Client: The target is NADP-reducing hydrogenase subunit HndB.

Target sequence: MKTIQELEEIRKRTFETIKVRREHSGTRIVVAMGTCGIKAGARDVMVSIMETVAEDNLTDVVIAQTGCTGNCDMEPIVEVYRPGQDKVTYVKMTPEKVAKIVKEHLAKGKVVSEYTMNS

Starting minibinder: DLRIRFLLTKHGIPIIFEDERGVEYIFAKNEDEAAYFIMEEVGGKYAKRHNMSKKEAEQMILEAMDELGRLLAAQ

Folding the sequences together gives this model.
């Protein structure tokens, strides 16, 4: 069991390690997890994102879920936010497709245009 | 209300932050990074969002770290 003072010491020294690795700070990937999305496989998409982020050692990426988008025909829907870029919306995602988005868009900044809403 | 949970994986520790707005995950490579992210997120964004005092945020941080410690010890 740690005290708040011990945690503050850990925070300070850990910041020095993390700041060297914060190349993806501000990056968010959001999965629509409403009823329609879940039926279309959004849970499997979320799992694939988490596994790929871990395998590719991406640091400071926020993975989030949100409710229904109102656009059930296009689910599973995945939105990617990167600093300095407009939001990119990917539609009809699968575990394989979203893994590619993590590797290309989140890690390298390369939009996978064939998976976007108007591809 | 904010809830904090953890997964333990061979690649690290996903931290799960859940409240009425949704669920967010932040990936920590180890316990020290988890402490860092929990202190930063709870002490900052989530404290402001949920109108937590400094003492309330510190208590939540301590409880989250105690839970993580128990999970790590059970491996």
């Amino acid at each position: 069991m740690k005290t708040i003072q011990e945690l503050e010491e850990i925070r300070k020294r850990t910041f020095e390690t993390i700041k060297v690795r914060r190349e993806h700070s501000g990056t968010r990937i959001v999965v629509a997890m409403g009823t329609c999305g879940i039926k279309a496989g959004a849970r499997d998409v979320m799992v694939s994102i988490m596994e790929t982020v871990a395998e590719d050692n991406l640091t400071d990426v926020v993975i989030a879920q949100t409710g229904c988008t109102g656009n059930c025909d296009m689910e599973p829907i995945v939105e990617v936010y990167r600093p300095g870029q407009d939001k990119v919306t990917y539609v009809k995602m699968t575990p394989e497709k979203v893994a590619k988005i993590v590797k290309e868009h989140l890690a390298k900044g390369k939009v996978v245009s064939e998976y976007t809403m108007n591809s | 209300d904010l809830r904090i949970r953890f997964l333990l994986t061979k690649h690290g520790i996903p931290i799960i932050f859940e409240d009425e707005r949704g669920v967010e995950y932040i990936f920590a490579k180890n316990e020290d990074e988890a402490a860092y992210f929990i202190m930063e997120e709870v002490g900052g964004k989530y404290a402001k969002r949920h109108n937590m005092s400094k003492k309330e945020a510190e208590q939540m941080i301590l409880e989250a770290m105690d839970e993580l410690g128990r999970l790590l010890a059970a491996q």

Consultant: All structures and binding changes discussed here are computed predictions, not laboratory measurements.

Client: What happens with Glu31Lys and Asp32Glu in the binder's first helix?

Consultant: The variant ranks worse than the starting design, which stays as the current lead. Binder Glu31 forms a salt bridge with target Lys2, and lysine turns that into a meeting of like charges. The longer Glu32 still touches target Ile10 but lacks aspartate's salt bridge to target Arg13. Either replacement could be responsible.

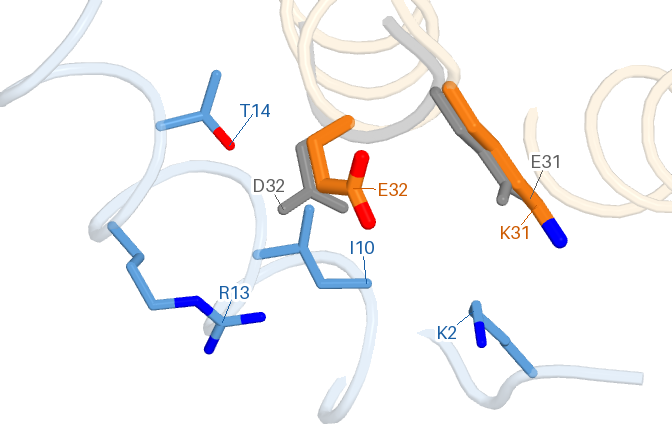
Glu31Lys and Asp32Glu, with old side chains in gray, new ones in orange, and target Lys2, Ile10, Arg13 and Thr14 in blue. In every panel, a dashed line is a polar contact in that particular model; the text follows the consensus of the predictions, so the two can differ.

Client: What about Pro14Trp in the second strand, with Gly22Glu in the third?

Consultant: That gives a large predicted gain, and both replacements enter the current lead. Proline has no steady target contact, whereas Trp14 lies against the target's hydrophobic Met50, Val53 and Ile63. Gly22 only grazes target Gln65, while Glu22 makes a salt bridge with target Arg28. Binder Tyr25 also gains packing and a hydrogen bond with target Gln65. Covering nonpolar surface and pairing charges could both help, but their shares cannot be separated.

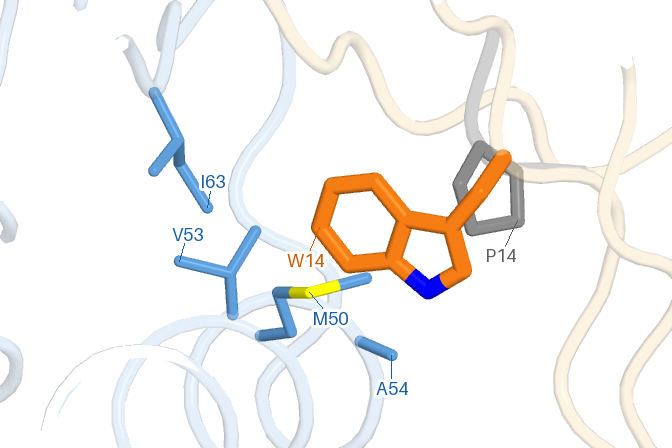
Pro14Trp beside target Met50, Val53, Ala54 and Ile63.

Client: How does Glu24Trp, also in the third strand, fare?

Consultant: Computed binding goes up, so Trp24 joins the current lead. Glu24 touches target Val62 and pairs with target Arg28. Tryptophan gives up that salt bridge but spreads over target Val62 and Ala64, and binder Lys45 no longer sits near the like-charged Arg28. With binder Glu22 already partnering that arginine, position 24 is probably better spent covering hydrophobic surface.

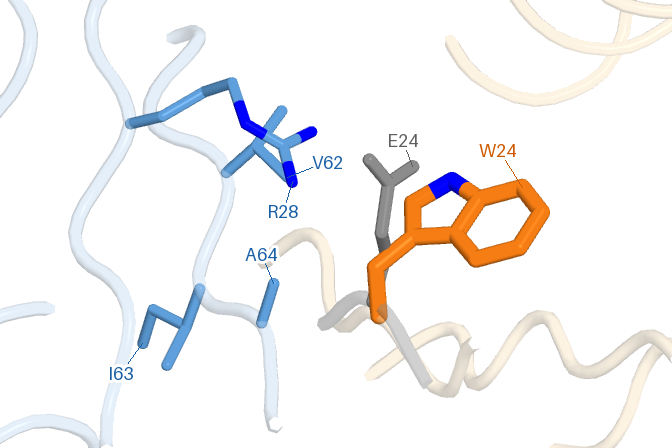
Glu24Trp with target Arg28, Val62, Ile63 and Ala64.

Client: And Tyr25Thr, one residue along?

Consultant: The modelled interaction gets much weaker, and the lead keeps tyrosine. Tyr25 rests against target Met46, Met50, Ile63 and Gln65, and hydrogen bonds to that glutamine. Threonine preserves the backbone pairing with target Ile63 and adds a hydrogen bond to that residue's backbone, but the ring's contacts are gone. It appears too short to reach the methionines, and strand pairing does not seem to compensate.

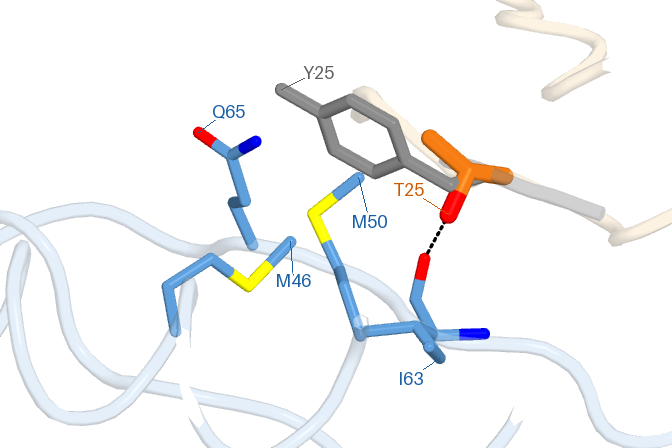
Tyr25Thr among target Met46, Met50, Ile63 and Gln65.

Client: What does Lys29Leu do in the loop after that strand?

Consultant: It produces a predicted loss and is dropped. Binder Lys29 lies near the like charge of target Arg21 while touching target Asn57. Leucine removes the charge and leans on Arg21, but leaves Asn57. That contact may matter more than the apparent repulsion, though the contacts do not clearly explain the result.

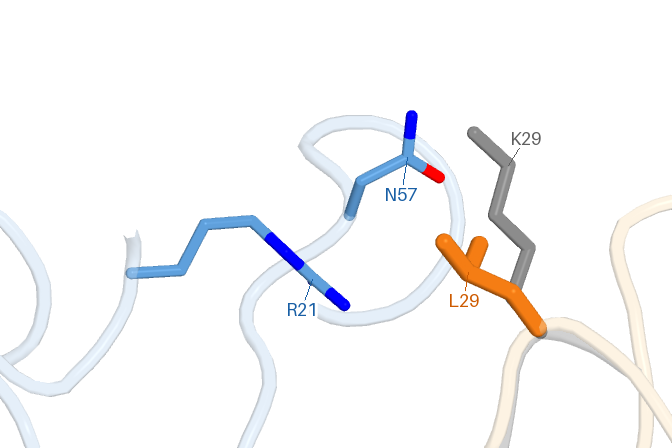
Lys29Leu near target Arg21 and Asn57.

Client: Suppose the third strand takes Tyr25His and Phe27Met together?

Consultant: This variant ranks worse, leaving the current lead unchanged. His25 retains contact with target Met46 and Met50 and hydrogen bonds to the backbone of target Ile63, but loses tyrosine's packing against Ile63 and its links to target Gln65. Met27 only brushes target Ala54, where phenylalanine sits snugly. A more polar ring at 25 or looser packing at 27 could account for it.

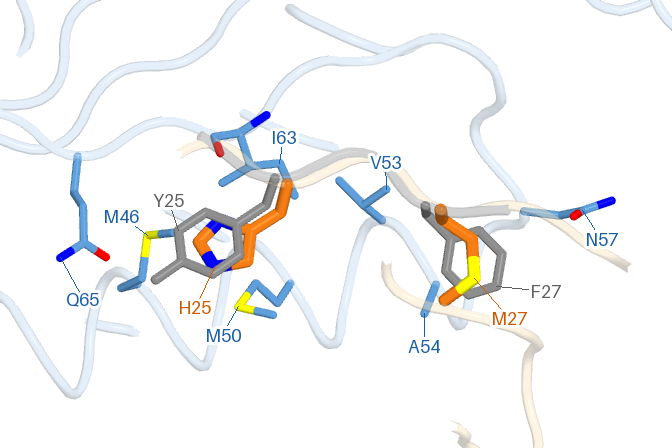
Tyr25His and Phe27Met with target residues including Met46, Met50, Ala54, Ile63 and Gln65.

Client: What comes of Glu31Asp with Glu41Tyr in the first helix?

Consultant: Computed binding goes down, and neither is kept. Asp31 has the same charge as glutamate but a shorter reach, and the salt bridge to target Lys2 disappears. Glu41 has no steady partner, whereas Tyr41 hydrogen bonds to target Asp60 and touches target Val62. As with Glu31Lys, a loss accompanies the broken Lys2 bridge, which suggests it matters, although neither variant isolates it.

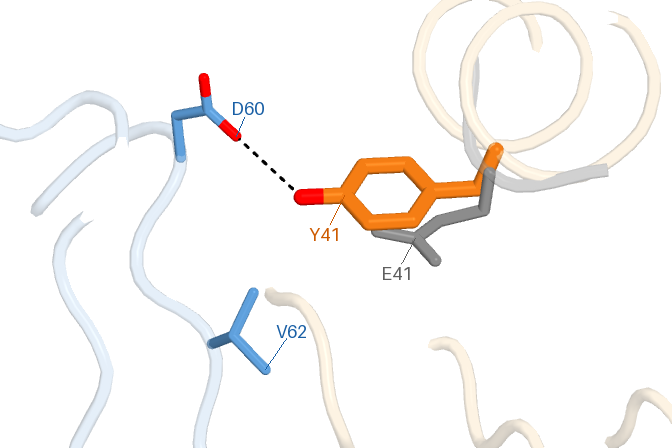
Glu41Tyr beside target Asp60 and Val62.

Client: How about Met65Val in the second helix?

Consultant: The ranking is about the same, and the lead retains methionine. Both side chains contact target Leu7. Binder Leu62 now also reaches that leucine, while binder Met39 loses touch with target Glu8. A smaller hydrophobic residue seems adequate here.

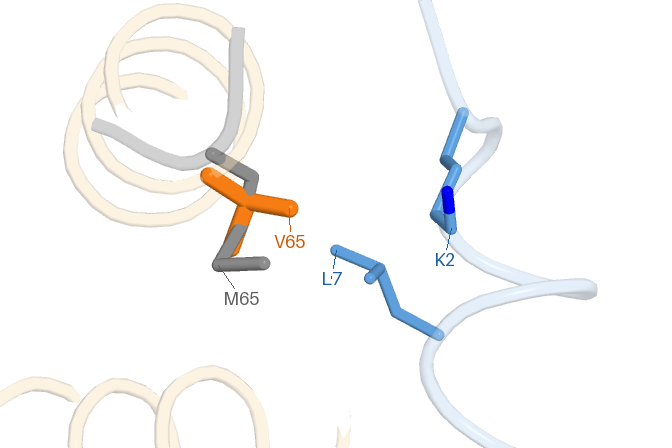
Met65Val with target Lys2 and Leu7.

Client: What is the result of Tyr25Phe plus Ile26Trp in the third strand?

Consultant: A large predicted loss, so the current lead stands. Phe25 keeps the packing against target Met46, Met50 and Ile63, along with the backbone pairing, but loses contact with target Gln65. Ile26 touches target Val62, and tryptophan extends to target Asp60 and Val61 as well. Its bulk might disturb the fit between the strands, but this pair alone cannot assign the cause.

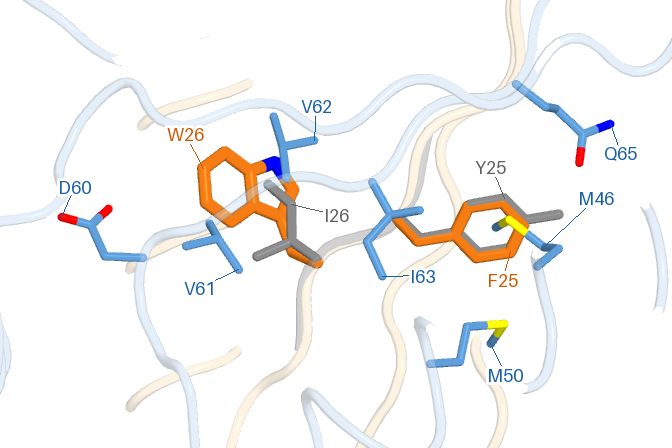
Tyr25Phe and Ile26Trp with target Met46, Met50, Asp60, Val61, Val62, Ile63 and Gln65.

Client: And Tyr25Phe by itself?

Consultant: Computed binding is essentially unchanged, and tyrosine stays. Phenylalanine lies against target Met46, Met50, Ile63 and Gln65, lacking only the hydrogen bond to Gln65, so the hydroxyl looks dispensable. That points to Ile26Trp as the source of the previous loss, at least alongside Phe25, even though tryptophan touches more of the target.

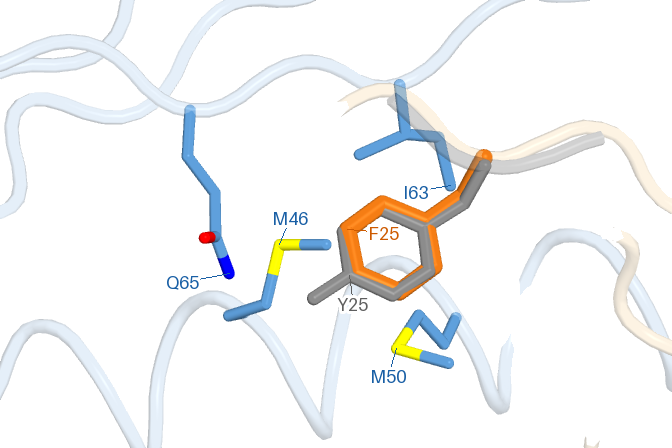
Tyr25Phe among target Met46, Met50, Ile63 and Gln65.

Client: Where do Trp24Ile and Phe27Trp, on the same strand, come out?

Consultant: The modelled interaction gets weaker, and both are set aside. Ile24 still meets target Val62 and Ala64, and Trp27 keeps target Ala54 while adding a hydrogen bond to target Asn57. Elsewhere, however, binder His11 leaves target Ala54 and Glu55, binder Tyr25 loses its packing with target Ile63, and binder Lys45 again approaches target Arg28. Redistributing bulk along the strand may unsettle its neighbours.

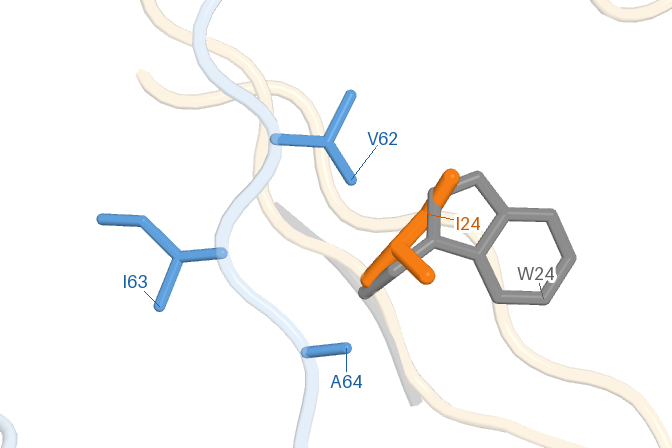
Trp24Ile beside target Val62, Ile63 and Ala64.

Client: What about Tyr36Asp and Met39Glu in the first helix?

Consultant: The variant ranks far worse and is dropped. In the current lead, Tyr36 lies across target Arg11, Thr14, Phe15 and Ile18, and Met39 against target Leu7, Glu8 and Arg11. That packing gives way to salt bridges, from Asp36 to target Arg22 and from Glu39 to target Arg11. The helix seems to shift: binder Glu33 and Phe37 trade target Ile18 for Thr59, and binder Asp32 leaves target Ile10. Charge pairs are apparently a poor substitute for covering this helical face.

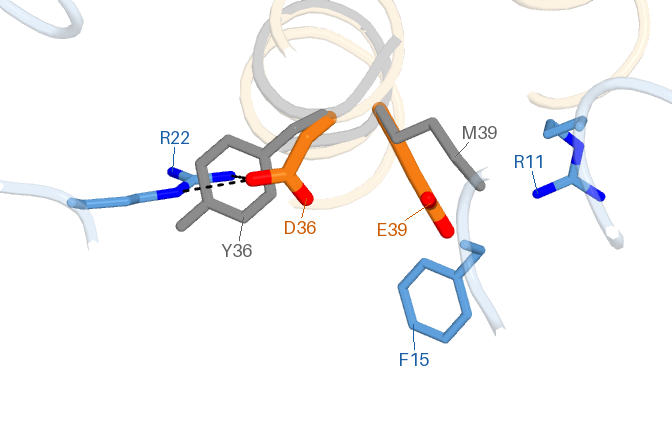
Tyr36Asp and Met39Glu, with the old binder laid onto the new pose, near target Arg11, Phe15 and Arg22.

Client: How does Tyr36Gln do on its own?

Consultant: It brings a predicted loss, so tyrosine remains. Glutamine still reaches target Arg11 and Ile18, but not Thr14 or Phe15. Neighbouring contacts rearrange too, and binder Glu40 loses its salt bridge to target Arg11. A broad aromatic ring probably covers this surface better than a narrow, flexible polar chain.

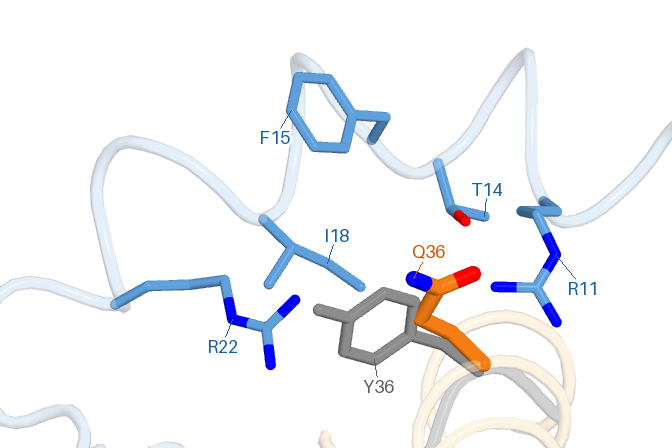
Tyr36Gln with target Arg11, Thr14, Phe15, Ile18 and Arg22.

Client: What follows from Trp14Asn and Glu22Gly in the binder's strands?

Consultant: Computed binding goes down, and the current lead holds. Asn14 touches target Met50 but misses Val53 and Ile63, which tryptophan covers. Gly22 has no side chain to pair with target Arg28, and binder Tyr25 loses its packing against target Gln65. This supports the value of Trp14 and Glu22 together, again without separating them.

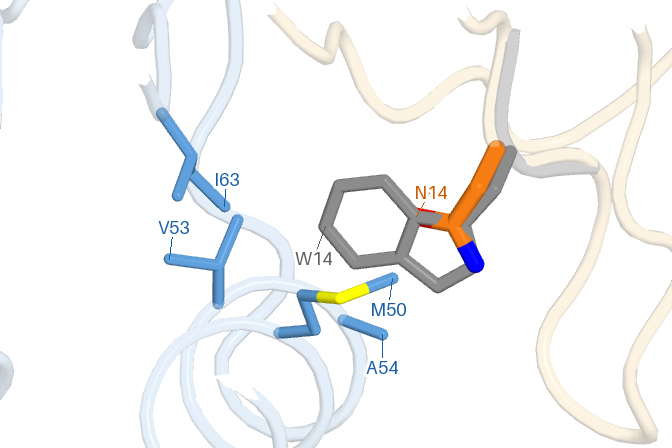
Trp14Asn beside target Met50, Val53, Ala54 and Ile63.

Client: And Asp32Ala in the first helix?

Consultant: There is no appreciable predicted change, and aspartate is retained. In the current lead, Asp32 rests on target Ile10 without the Arg13 salt bridge seen in the starting design. Alanine just skims target Ile10 and Thr14, so the acid seems to contribute little in this setting.

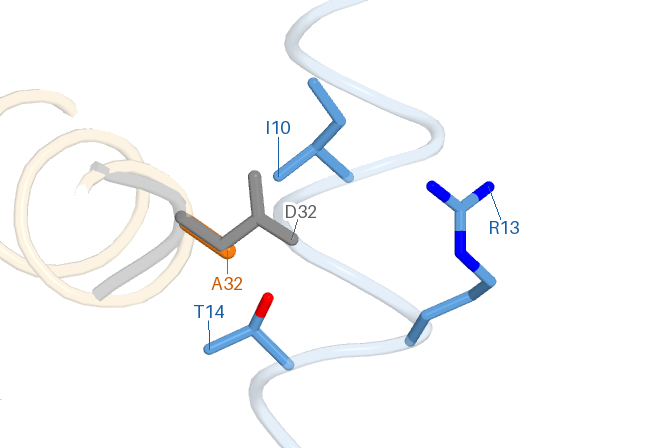
Asp32Ala near target Ile10, Arg13 and Thr14.

Client: What of Glu40Lys in the first helix with Glu58Asp in the second?

Consultant: The modelled interaction holds about level, and neither is adopted. Reversing the charge at binder position 40 exchanges a salt bridge with target Arg11 for one with target Asp60. Asp58 touches target Ile4, as glutamate does. Having partners of either sign within reach may explain the tolerance at 40.

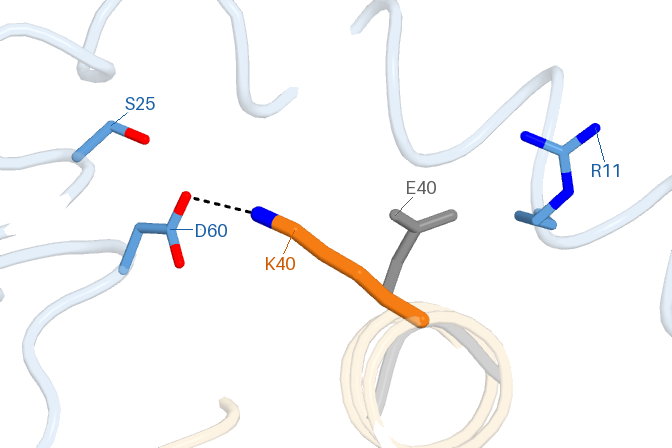
Glu40Lys with target Arg11, Ser25 and Asp60.

Client: How does Tyr25Leu in the third strand compare?

Consultant: It ranks about even with the current lead, which keeps tyrosine. Leucine gives up the target Gln65 contacts and the packing against target Ile63, yet preserves the backbone pairing and reaches target Met46 and Met50. Taken with phenylalanine and threonine, this suggests that hydrophobic reach to the methionines matters more than aromaticity. Histidine also reaches them, but is more polar and comes with a second replacement.

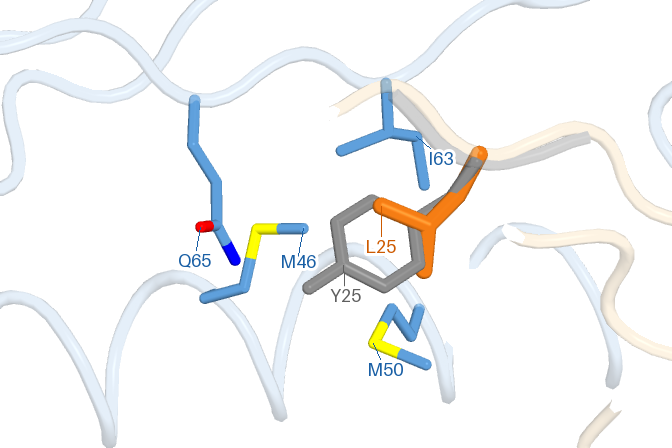
Tyr25Leu among target Met46, Met50, Ile63 and Gln65.

Client: What happens when His11Phe, in a binder loop, is combined with Tyr36Gln?

Consultant: The pair ranks worse and is not carried forward. Phe11 contacts target Ala54 and Glu55 just as histidine does. Gln36 touches target Arg11, Phe15 and Ile18 but loses Thr14, while binder Glu40 switches from target Arg11 to Arg22 and nears the like-charged target Asp60. Since Tyr36Gln alone is a predicted loss, it is the likelier cause.

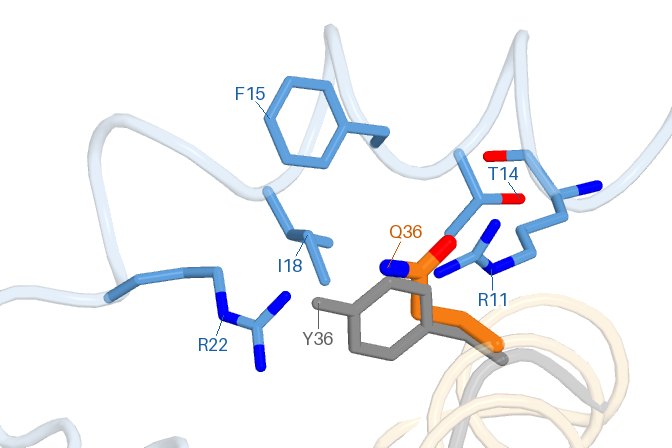
Tyr36Gln, from the paired variant, with target Arg11, Thr14, Phe15, Ile18 and Arg22.

Client: Which design is best overall?

Consultant: The one carrying Pro14Trp, Gly22Glu and Glu24Trp. It ranks far better than the start, and its interface is predicted with confidence.

Final sequence: DLRIRFLLTKHGIWIIFEDEREVWYIFAKNEDEAAYFIMEEVGGKYAKRHNMSKKEAEQMILEAMDELGRLLAAQ

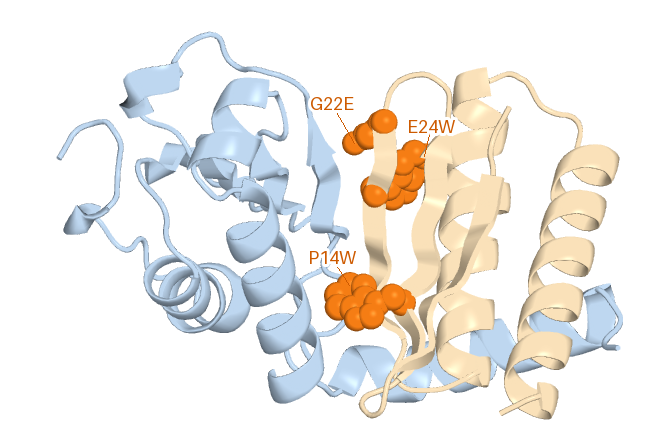
The whole final complex, with the target in pale blue, the binder in pale orange and side chains that differ from the start as orange spheres.

Client: So what does this target want from a binder?

Consultant: The predictions favor a binder strand whose backbone pairs with target Ile63 and Gln65, surrounded by hydrophobic side chains. Binder Trp24 covers target Val62 and Ala64, and position 25 needs to reach target Met46 and Met50, with tyrosine, phenylalanine or leucine all serving. Binder Trp14 over target Met50, Val53 and Ile63 is favored together with Glu22 facing target Arg28.

Against the target's helix from Leu7 to Ile18, the predictions favor the broad ring of binder Tyr36, probably supported by the nonpolar Met39. Binder Lys29 is worth keeping, as probably are Phe27 and the Glu31 bridge to target Lys2. Binder positions 32, 40, 58 and 65 allow some latitude. Avoid a short polar residue at 25, tryptophan at 26, and trading the packing at 36 and 39 for polar or acidic side chains, even when they offer new salt bridges.